Researcher: The target is an HD domain-containing protein, with this sequence: MSTIQILIQKRENLILELAGLNHDLNEYSKNPVETVDLIGLKYQHDFTIREITKIGQQINVFFNSQISNYKSKFFEIEKKITEAVSKKEFTVTDLPKYHFSMFETPTL

The starting minibinder is: DDDDEDAIEAAARFGLTRKEYIIIVIAAQMAKLLDKLDRAFEDGDDEKLQILMRIFRAAADIADRLQ

The two are predicted to dock like this:
Amino acid sequence: MSTIQILIQKRENLILELAGLNHDLNEYSKNPVETVDLIGLKYQHDFTIREITKIGQQINVFFNSQISNYKSKFFEIEKKITEAVSKKEFTVTDLPKYHFSMFETPTL
Amino acid sequence: DDDDEDAIEAAARFGLTRKEYIIIVIAAQMAKLLDKLDRAFEDGDDEKLQILMRIFRAAADIADRLQ
């Protein structure tokens, strides 16, 4: 079970909890009962929203970190090409417009 | 658009938002392109190398716009 799968599951569980809290708040607004701890209910509701948001930010950081790593690896390849060209180890030719035929859609 | 609806459905299966799902797809493509770039460089295939670099830059630009 990966770190990202744990975050996704935790967010799903909090979304279910939030739905329950929304239901409870809605029932209170229809029939205000003095025995309901409204302050506690509102606090838990706010806390749950903040936790869901925090997990979303963590998921974002994880994927952006992967993309940044791939960009760094691409930069290293560009450096190798530049060095090879400057040493006349590569001849850079005019590139025809073939990019659409090389583009493959991945499967997830 | 049908492609947008397909992405929303796929994202839901993974417990992700549409934006999160699209980022994963792009990241997977960038990883695959890096492998192809390494091979093209080692093979000295200048034409393929130039094409793959343009495709990678396009994918990276899309990812930047989604952030």

Modeller: All structures and binding effects here are predicted from computer models, not measured.

Researcher: Does lysine in place of both Ile23 and Ala31 in the binder weaken the interaction?

Modeller: No, it is predicted to tighten, and this becomes the working design. Ile23 only packs against the target's Phe63; lysine keeps that contact while its amine hydrogen-bonds to Asn60 and Asn64. Lys31, like alanine, rests on target Tyr70. The new bonds plausibly help, but the pose also shifts and neither swap is isolated.

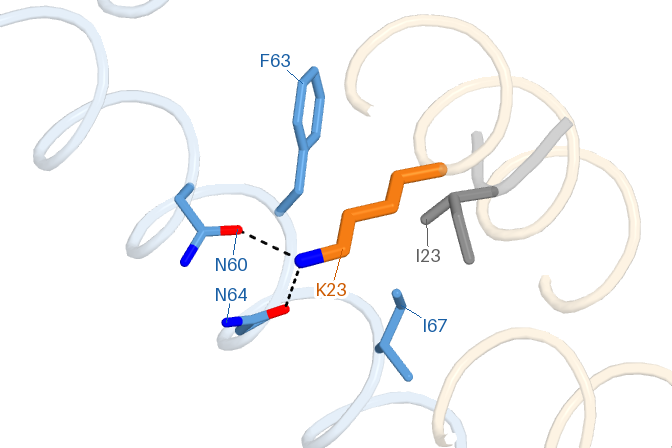
Lysine in place of Ile23 near target Asn60, Phe63 and Asn64, with the old side chain gray, the new orange and the target blue. Each close-up shows one of several predicted models, with close polar atoms joined by dashes; the discussion ignores those that don't recur across predictions.

Researcher: Does isoleucine in place of the binder's Phe41, with tyrosine in place of Phe56, hurt or help?

Modeller: It hurts badly in the prediction, leaving no reliable pose. Phe41 normally covers target Lys80 and Ile81, and Phe56 sits against Tyr70, Lys71 and Phe74. Shrinking one ring or adding a hydroxyl to the other may spoil that fit.

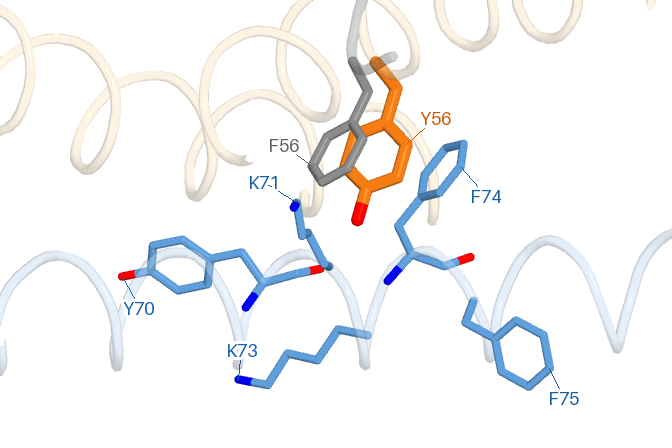
Tyrosine in place of Phe56, overlaid near target Tyr70, Lys71 and Phe74.

Researcher: Would isoleucine in place of the binder's Leu34, again with tyrosine in place of Phe56, improve our hit?

Modeller: No, it is a predicted setback. Leu34 touches target Tyr70, Lys73 and Phe74; isoleucine trades Tyr70 for Ile77. Tyr56 stays on Phe74 but hydrogen-bonds to the backbone of Tyr70 and Lys71 instead of packing there. Those bonds may not repay the lost packing.

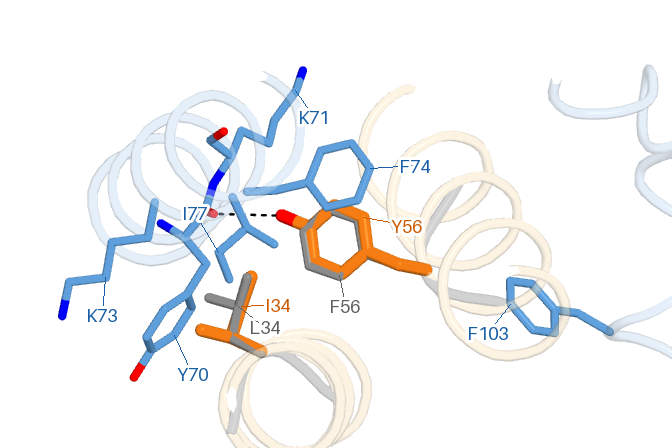
Isoleucine in place of Leu34 and tyrosine in place of Phe56, by target Tyr70 and Phe74.

Researcher: Where does the binder stand with valine in place of Leu34 and tyrosine in place of Asp64?

Modeller: Far behind the working design, as modelled. The shorter valine keeps target Tyr70 and Lys73 but loses Phe74. Tyr64 gives up aspartate's salt bridge to target Lys71 and finds no steady partner. Either loss could matter.

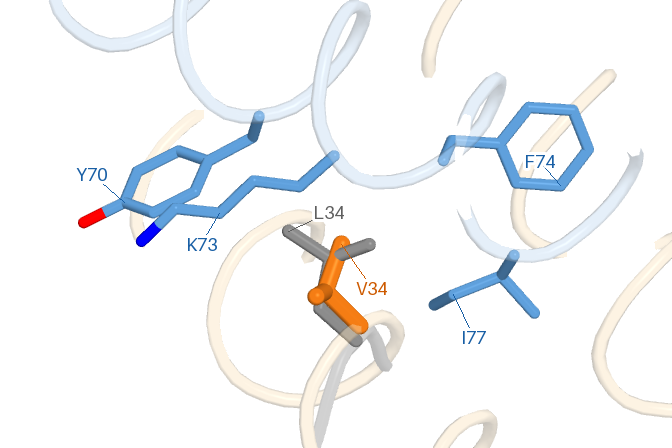
Valine in place of Leu34, near target Tyr70, Lys73 and Phe74.

Researcher: With methionine in place of Leu34 and asparagine in place of Gln67, does the binder bind more or less avidly?

Modeller: Much less avidly, the model suggests, with no dependable placement. Flexible methionine may fit leucine's aromatic surroundings poorly, while asparagine may be too short for glutamine's hydrogen bond to target Asn64.

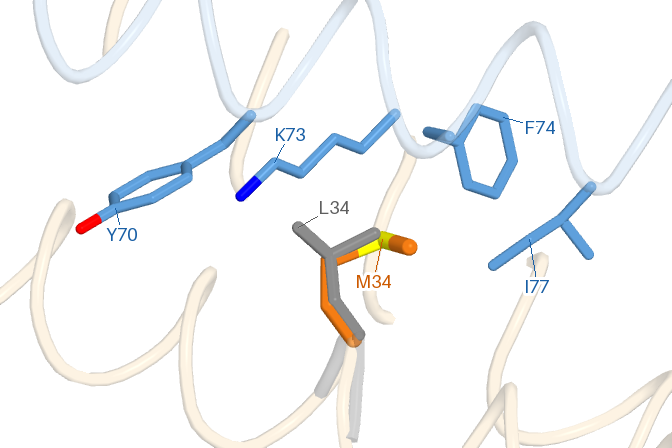
Methionine in place of Leu34, overlaid near target Tyr70 and Phe74.

Researcher: Does glutamate in place of the binder's Leu34, with isoleucine in place of Met53, weaken the interaction?

Modeller: Yes, severely in the prediction, and no convincing pose emerges. Glutamate brings charge to a largely hydrophobic patch, and branched isoleucine may lack methionine's reach to target Phe74 and Ile81.

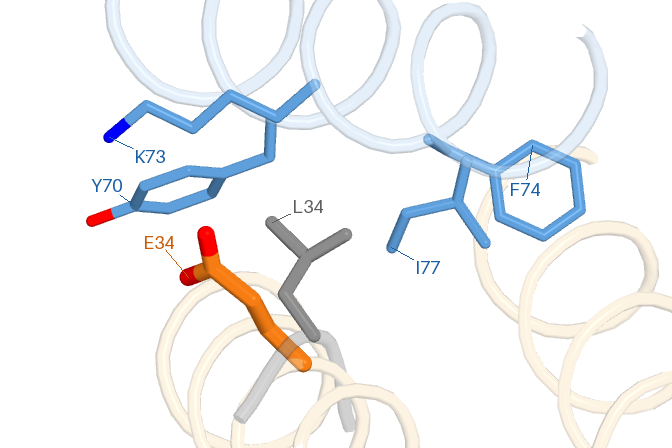
Glutamate in place of Leu34, overlaid near target Tyr70, Lys73 and Phe74.

Researcher: Does asparagine in place of both Ala27 and Met30 in the binder hurt or help?

Modeller: It is predicted to hurt greatly, and the docking becomes uncertain. Met30 packs against target Ile67 and Tyr70, while Ala27 just grazes them and Gln66. Polar amides probably suit this greasy surface poorly.

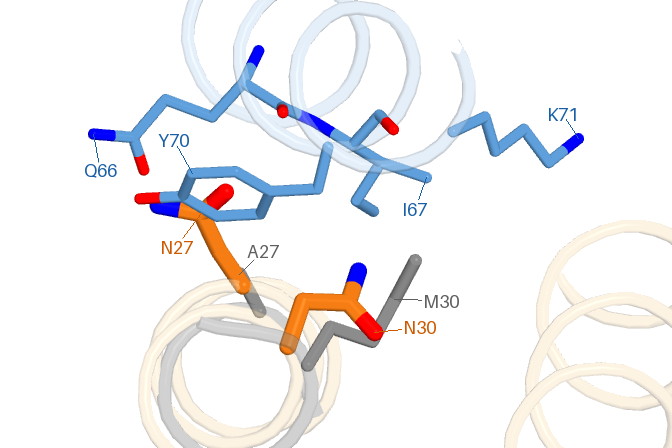
Asparagine in place of Ala27 and Met30, overlaid near target Ile67 and Tyr70.

Researcher: Would methionine in place of the binder's Phe14, with tyrosine in place of Ala60, be an improvement?

Modeller: No, the model indicates a setback. Position 14 only brushes the target either way. Tyr60 presses on target Lys71, which alanine hardly reaches, but the pose shifts and the binder's Phe56 loses target Tyr70. The added bulk may displace its neighbour.

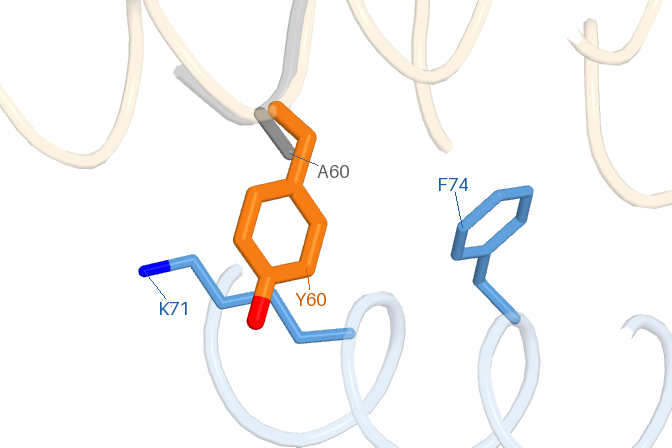
Tyrosine in place of Ala60, near target Lys71 and Phe74.

Researcher: Where do tyrosine in place of Phe14 and glutamine in place of Glu20 leave the binder?

Modeller: Behind the working design in predicted binding. Tyr14, like phenylalanine, skims target Ile8. Neutral Gln20 exchanges a salt bridge to target Arg11 and packing on Ile59 for a hydrogen bond to the Gly56 backbone, probably a poor trade.

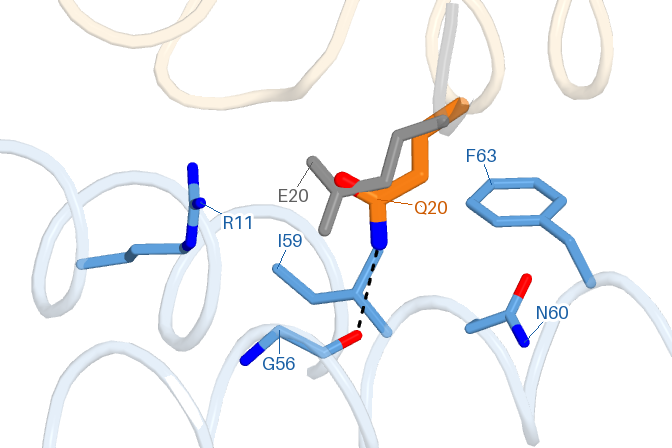
Glutamine in place of Glu20, near target Arg11, Gly56 and Ile59.

Researcher: After leucine in place of Met53 and arginine in place of Phe56, is the binder more or less avid?

Modeller: Far less avid by prediction, with no trustworthy pose. Both original residues pack against target Phe74. Arginine also brings positive charge beside target Lys71, a plausible penalty, though leucine could contribute.

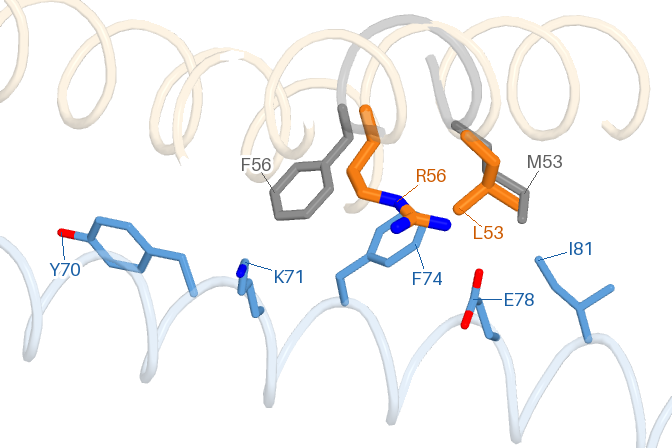
Leucine in place of Met53 and arginine in place of Phe56, overlaid near target Lys71, Phe74 and Ile81.

Researcher: Does asparagine in place of the binder's Glu20, with isoleucine in place of Met30, weaken the interaction?

Modeller: Yes, the predicted weakening is large, and the model cannot settle on a pose. Asparagine lacks the charge to form a salt bridge with target Arg11. Isoleucine stays hydrophobic but may not fit target Ile67 and Tyr70 as methionine does.

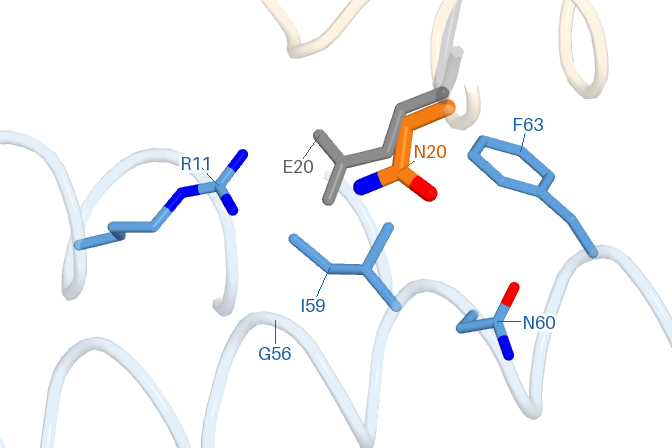
Asparagine in place of Glu20, overlaid near target Arg11 and Ile59.

Researcher: Does methionine in place of the binder's Phe14, with histidine in place of Ile24, hurt or help?

Modeller: It helps greatly in the prediction, and this becomes the working design. Met14 still only grazes target Ile8. His24 packs on target Phe63 as isoleucine does, and the binder's Leu16 and Glu20 now join it. Histidine's flat ring may suit that aromatic partner, but neither swap appears alone, so the credit is uncertain.

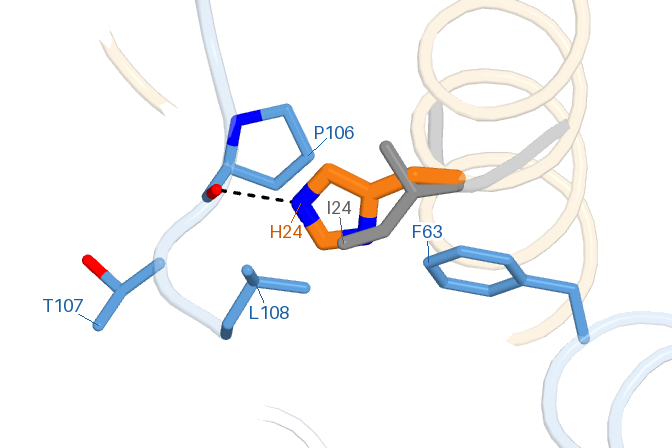
Histidine in place of Ile24, near target Phe63.

Researcher: Would isoleucine in place of the binder's Leu37, with asparagine in place of Asp46, improve on that?

Modeller: No, it is a lateral change in the model, so neither is kept. Ile37 preserves leucine's hydrophobic contact with target Phe74 and Ile77. Asn46 reaches target Phe90, where aspartate has no steady partner, without evident benefit.

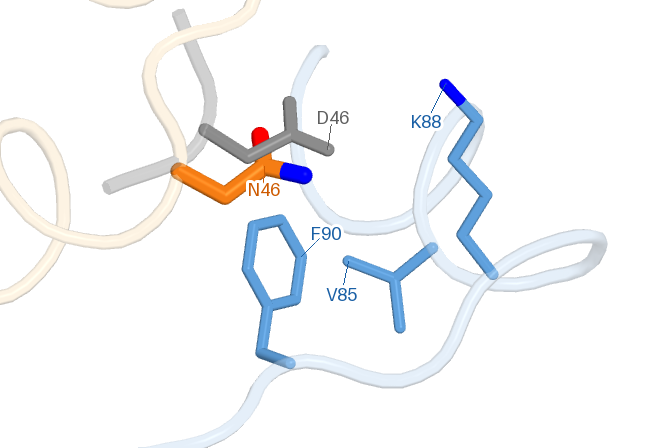
Asparagine in place of Asp46, near target Phe90.

Researcher: Where does the binder stand with glycine in place of Asp35 and methionine in place of Ile51?

Modeller: Level with the working design, by prediction. Neither original residue holds a steady target contact. Glycine adds none and Met51 merely brushes target Leu95, so both positions look peripheral.

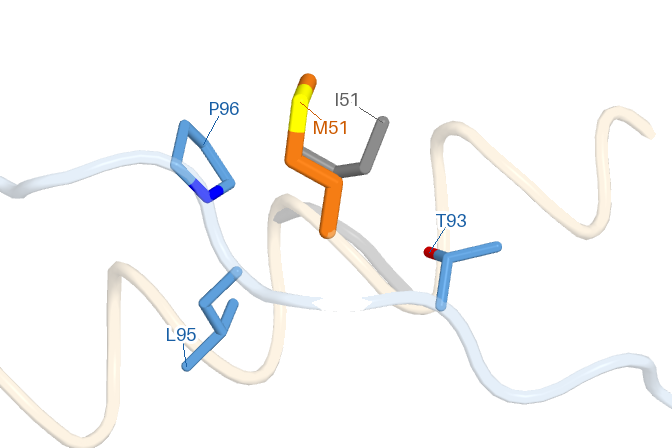
Methionine in place of Ile51, near target Leu95.

Researcher: With serine in place of Asp1 and asparagine in place of Asp46, is the binder more or less avid?

Modeller: Apparently neither; computed binding looks unchanged. Position 1 has no lasting contact either way. Asn46 gains packing on target Phe90 and a hydrogen bond to the Thr91 backbone, showing that extra contacts need not bring a gain.

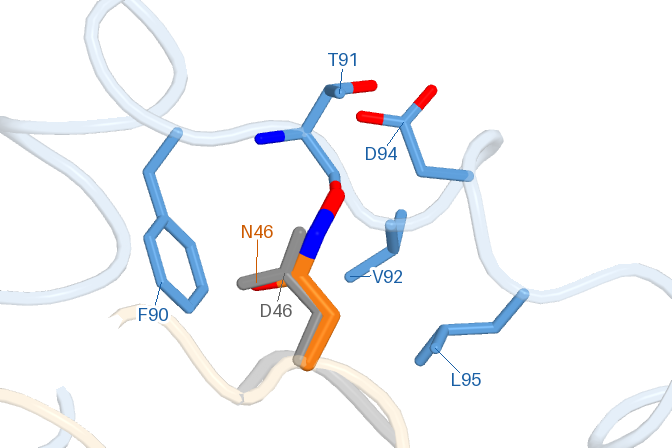
Asparagine in place of Asp46, near target Phe90 and Thr91.

Researcher: Does combining asparagine in place of the binder's Asp46 with methionine in place of Ile51 weaken the interaction?

Modeller: No, it is essentially unaffected in the model, and the working design stays. These formerly idle positions now pack on target Phe90 and Leu95, respectively, suggesting that this stretch offers little.

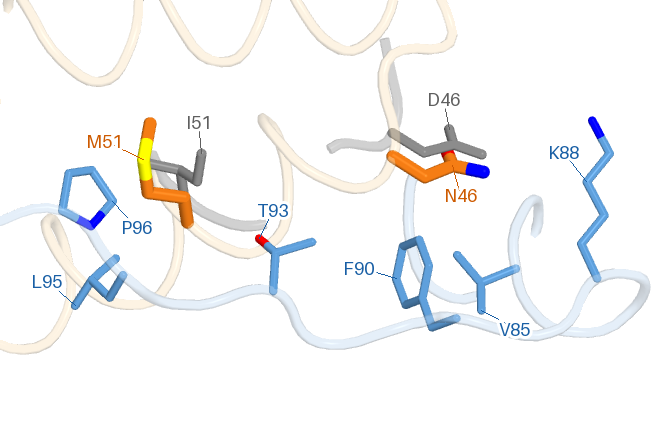
Asparagine in place of Asp46 and methionine in place of Ile51, near target Phe90 and Leu95.

Researcher: Does arginine in place of the binder's Ala27, with glutamate in place of Asp46, hurt or help?

Modeller: It hurts predicted binding badly, and the binder docks differently. Arg27 packs on target Phe74 and pairs with Glu78, while previously unengaged position 46 meets Arg11 and Phe63. Arginine may be too large for alanine's spot beside target Gln66, Ile67 and Tyr70.

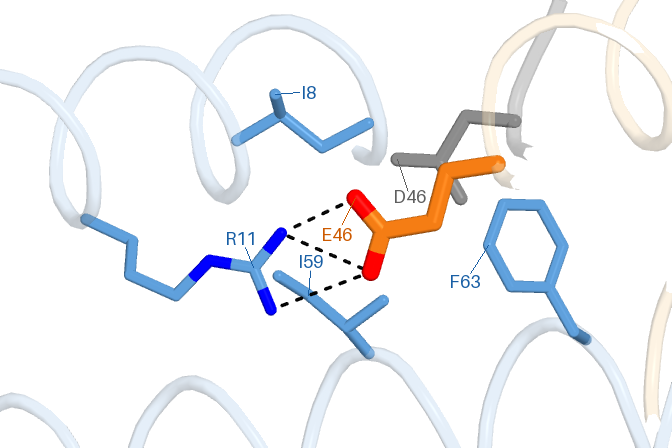
Glutamate in place of Asp46, near target Arg11 and Phe63.

Researcher: Would glutamate in place of the binder's Leu34, with isoleucine in place of Arg57, improve our hit?

Modeller: No, it is a major predicted setback. Glu34 keeps target Tyr70 and Lys73 but loses Phe74. Ile57 still touches Phe74 but forfeits arginine's salt bridge to target Glu78. New contacts near the target's tail do not appear to compensate.

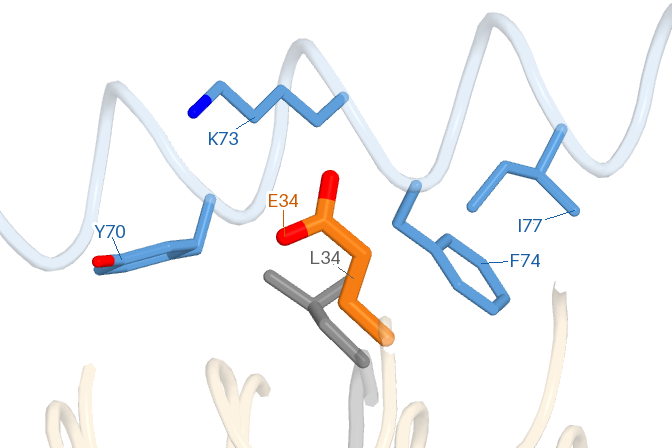
Glutamate in place of Leu34, near target Tyr70, Lys73 and Phe74.

Researcher: Where do threonine in place of Asp3 and glutamine in place of Tyr21 leave the binder?

Modeller: Behind the working design, as computed. Neither position contacts the target steadily before or after, so their own contacts don't explain it. The pose shifts, parting binder Glu20 from target Phe63 and binder Lys23 from target Ile67.

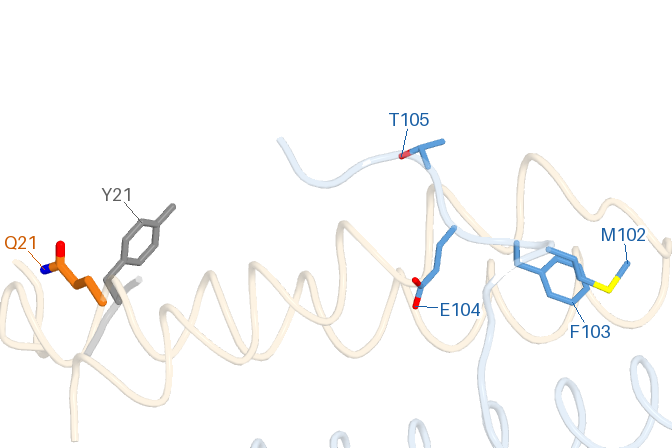
Glutamine in place of Tyr21, near target Met102 and Phe103.

Researcher: Which design comes out best overall?

Modeller: The one carrying Met14, Lys23, His24 and Lys31, predicted with a confident interface to bind far better than the start: DDDDEDAIEAAARMGLTRKEYIKHVIAAQMKKLLDKLDRAFEDGDDEKLQILMRIFRAAADIADRLQ

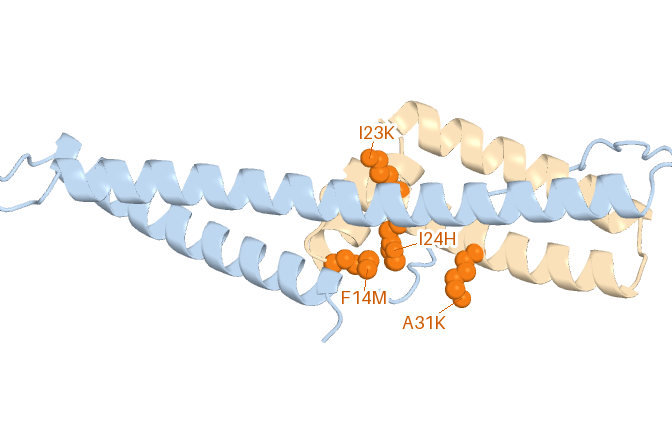
The final complex, with the target pale blue, the binder pale orange and the changed side chains as orange spheres.

Researcher: What does this target want from a binder?

Modeller: The predictions favor hydrophobic coverage of its helical face from Phe63 to Ile81. On the binder, that means Met30, Leu34, Met53 and phenylalanines at 41 and 56, with leucine or isoleucine at 37. Shape seems to matter, since every variant replacing Leu34 falls behind, even with another hydrophobic residue. Around target Phe63, they favor Leu16, the ring of His24 and a long Lys23 that also reaches target Asn60 and Asn64.

They also favor keeping the charge pairs: binder Glu20 with target Arg11, binder Arg57 with target Glu78, and binder Asp64 with target Lys71. They argue against polar or charged replacements at 30, 34 and 56 and larger side chains at 27 and 60, while new contacts from 46 and 51 offer little. Because the swaps come in pairs, each of these preferences remains an inference.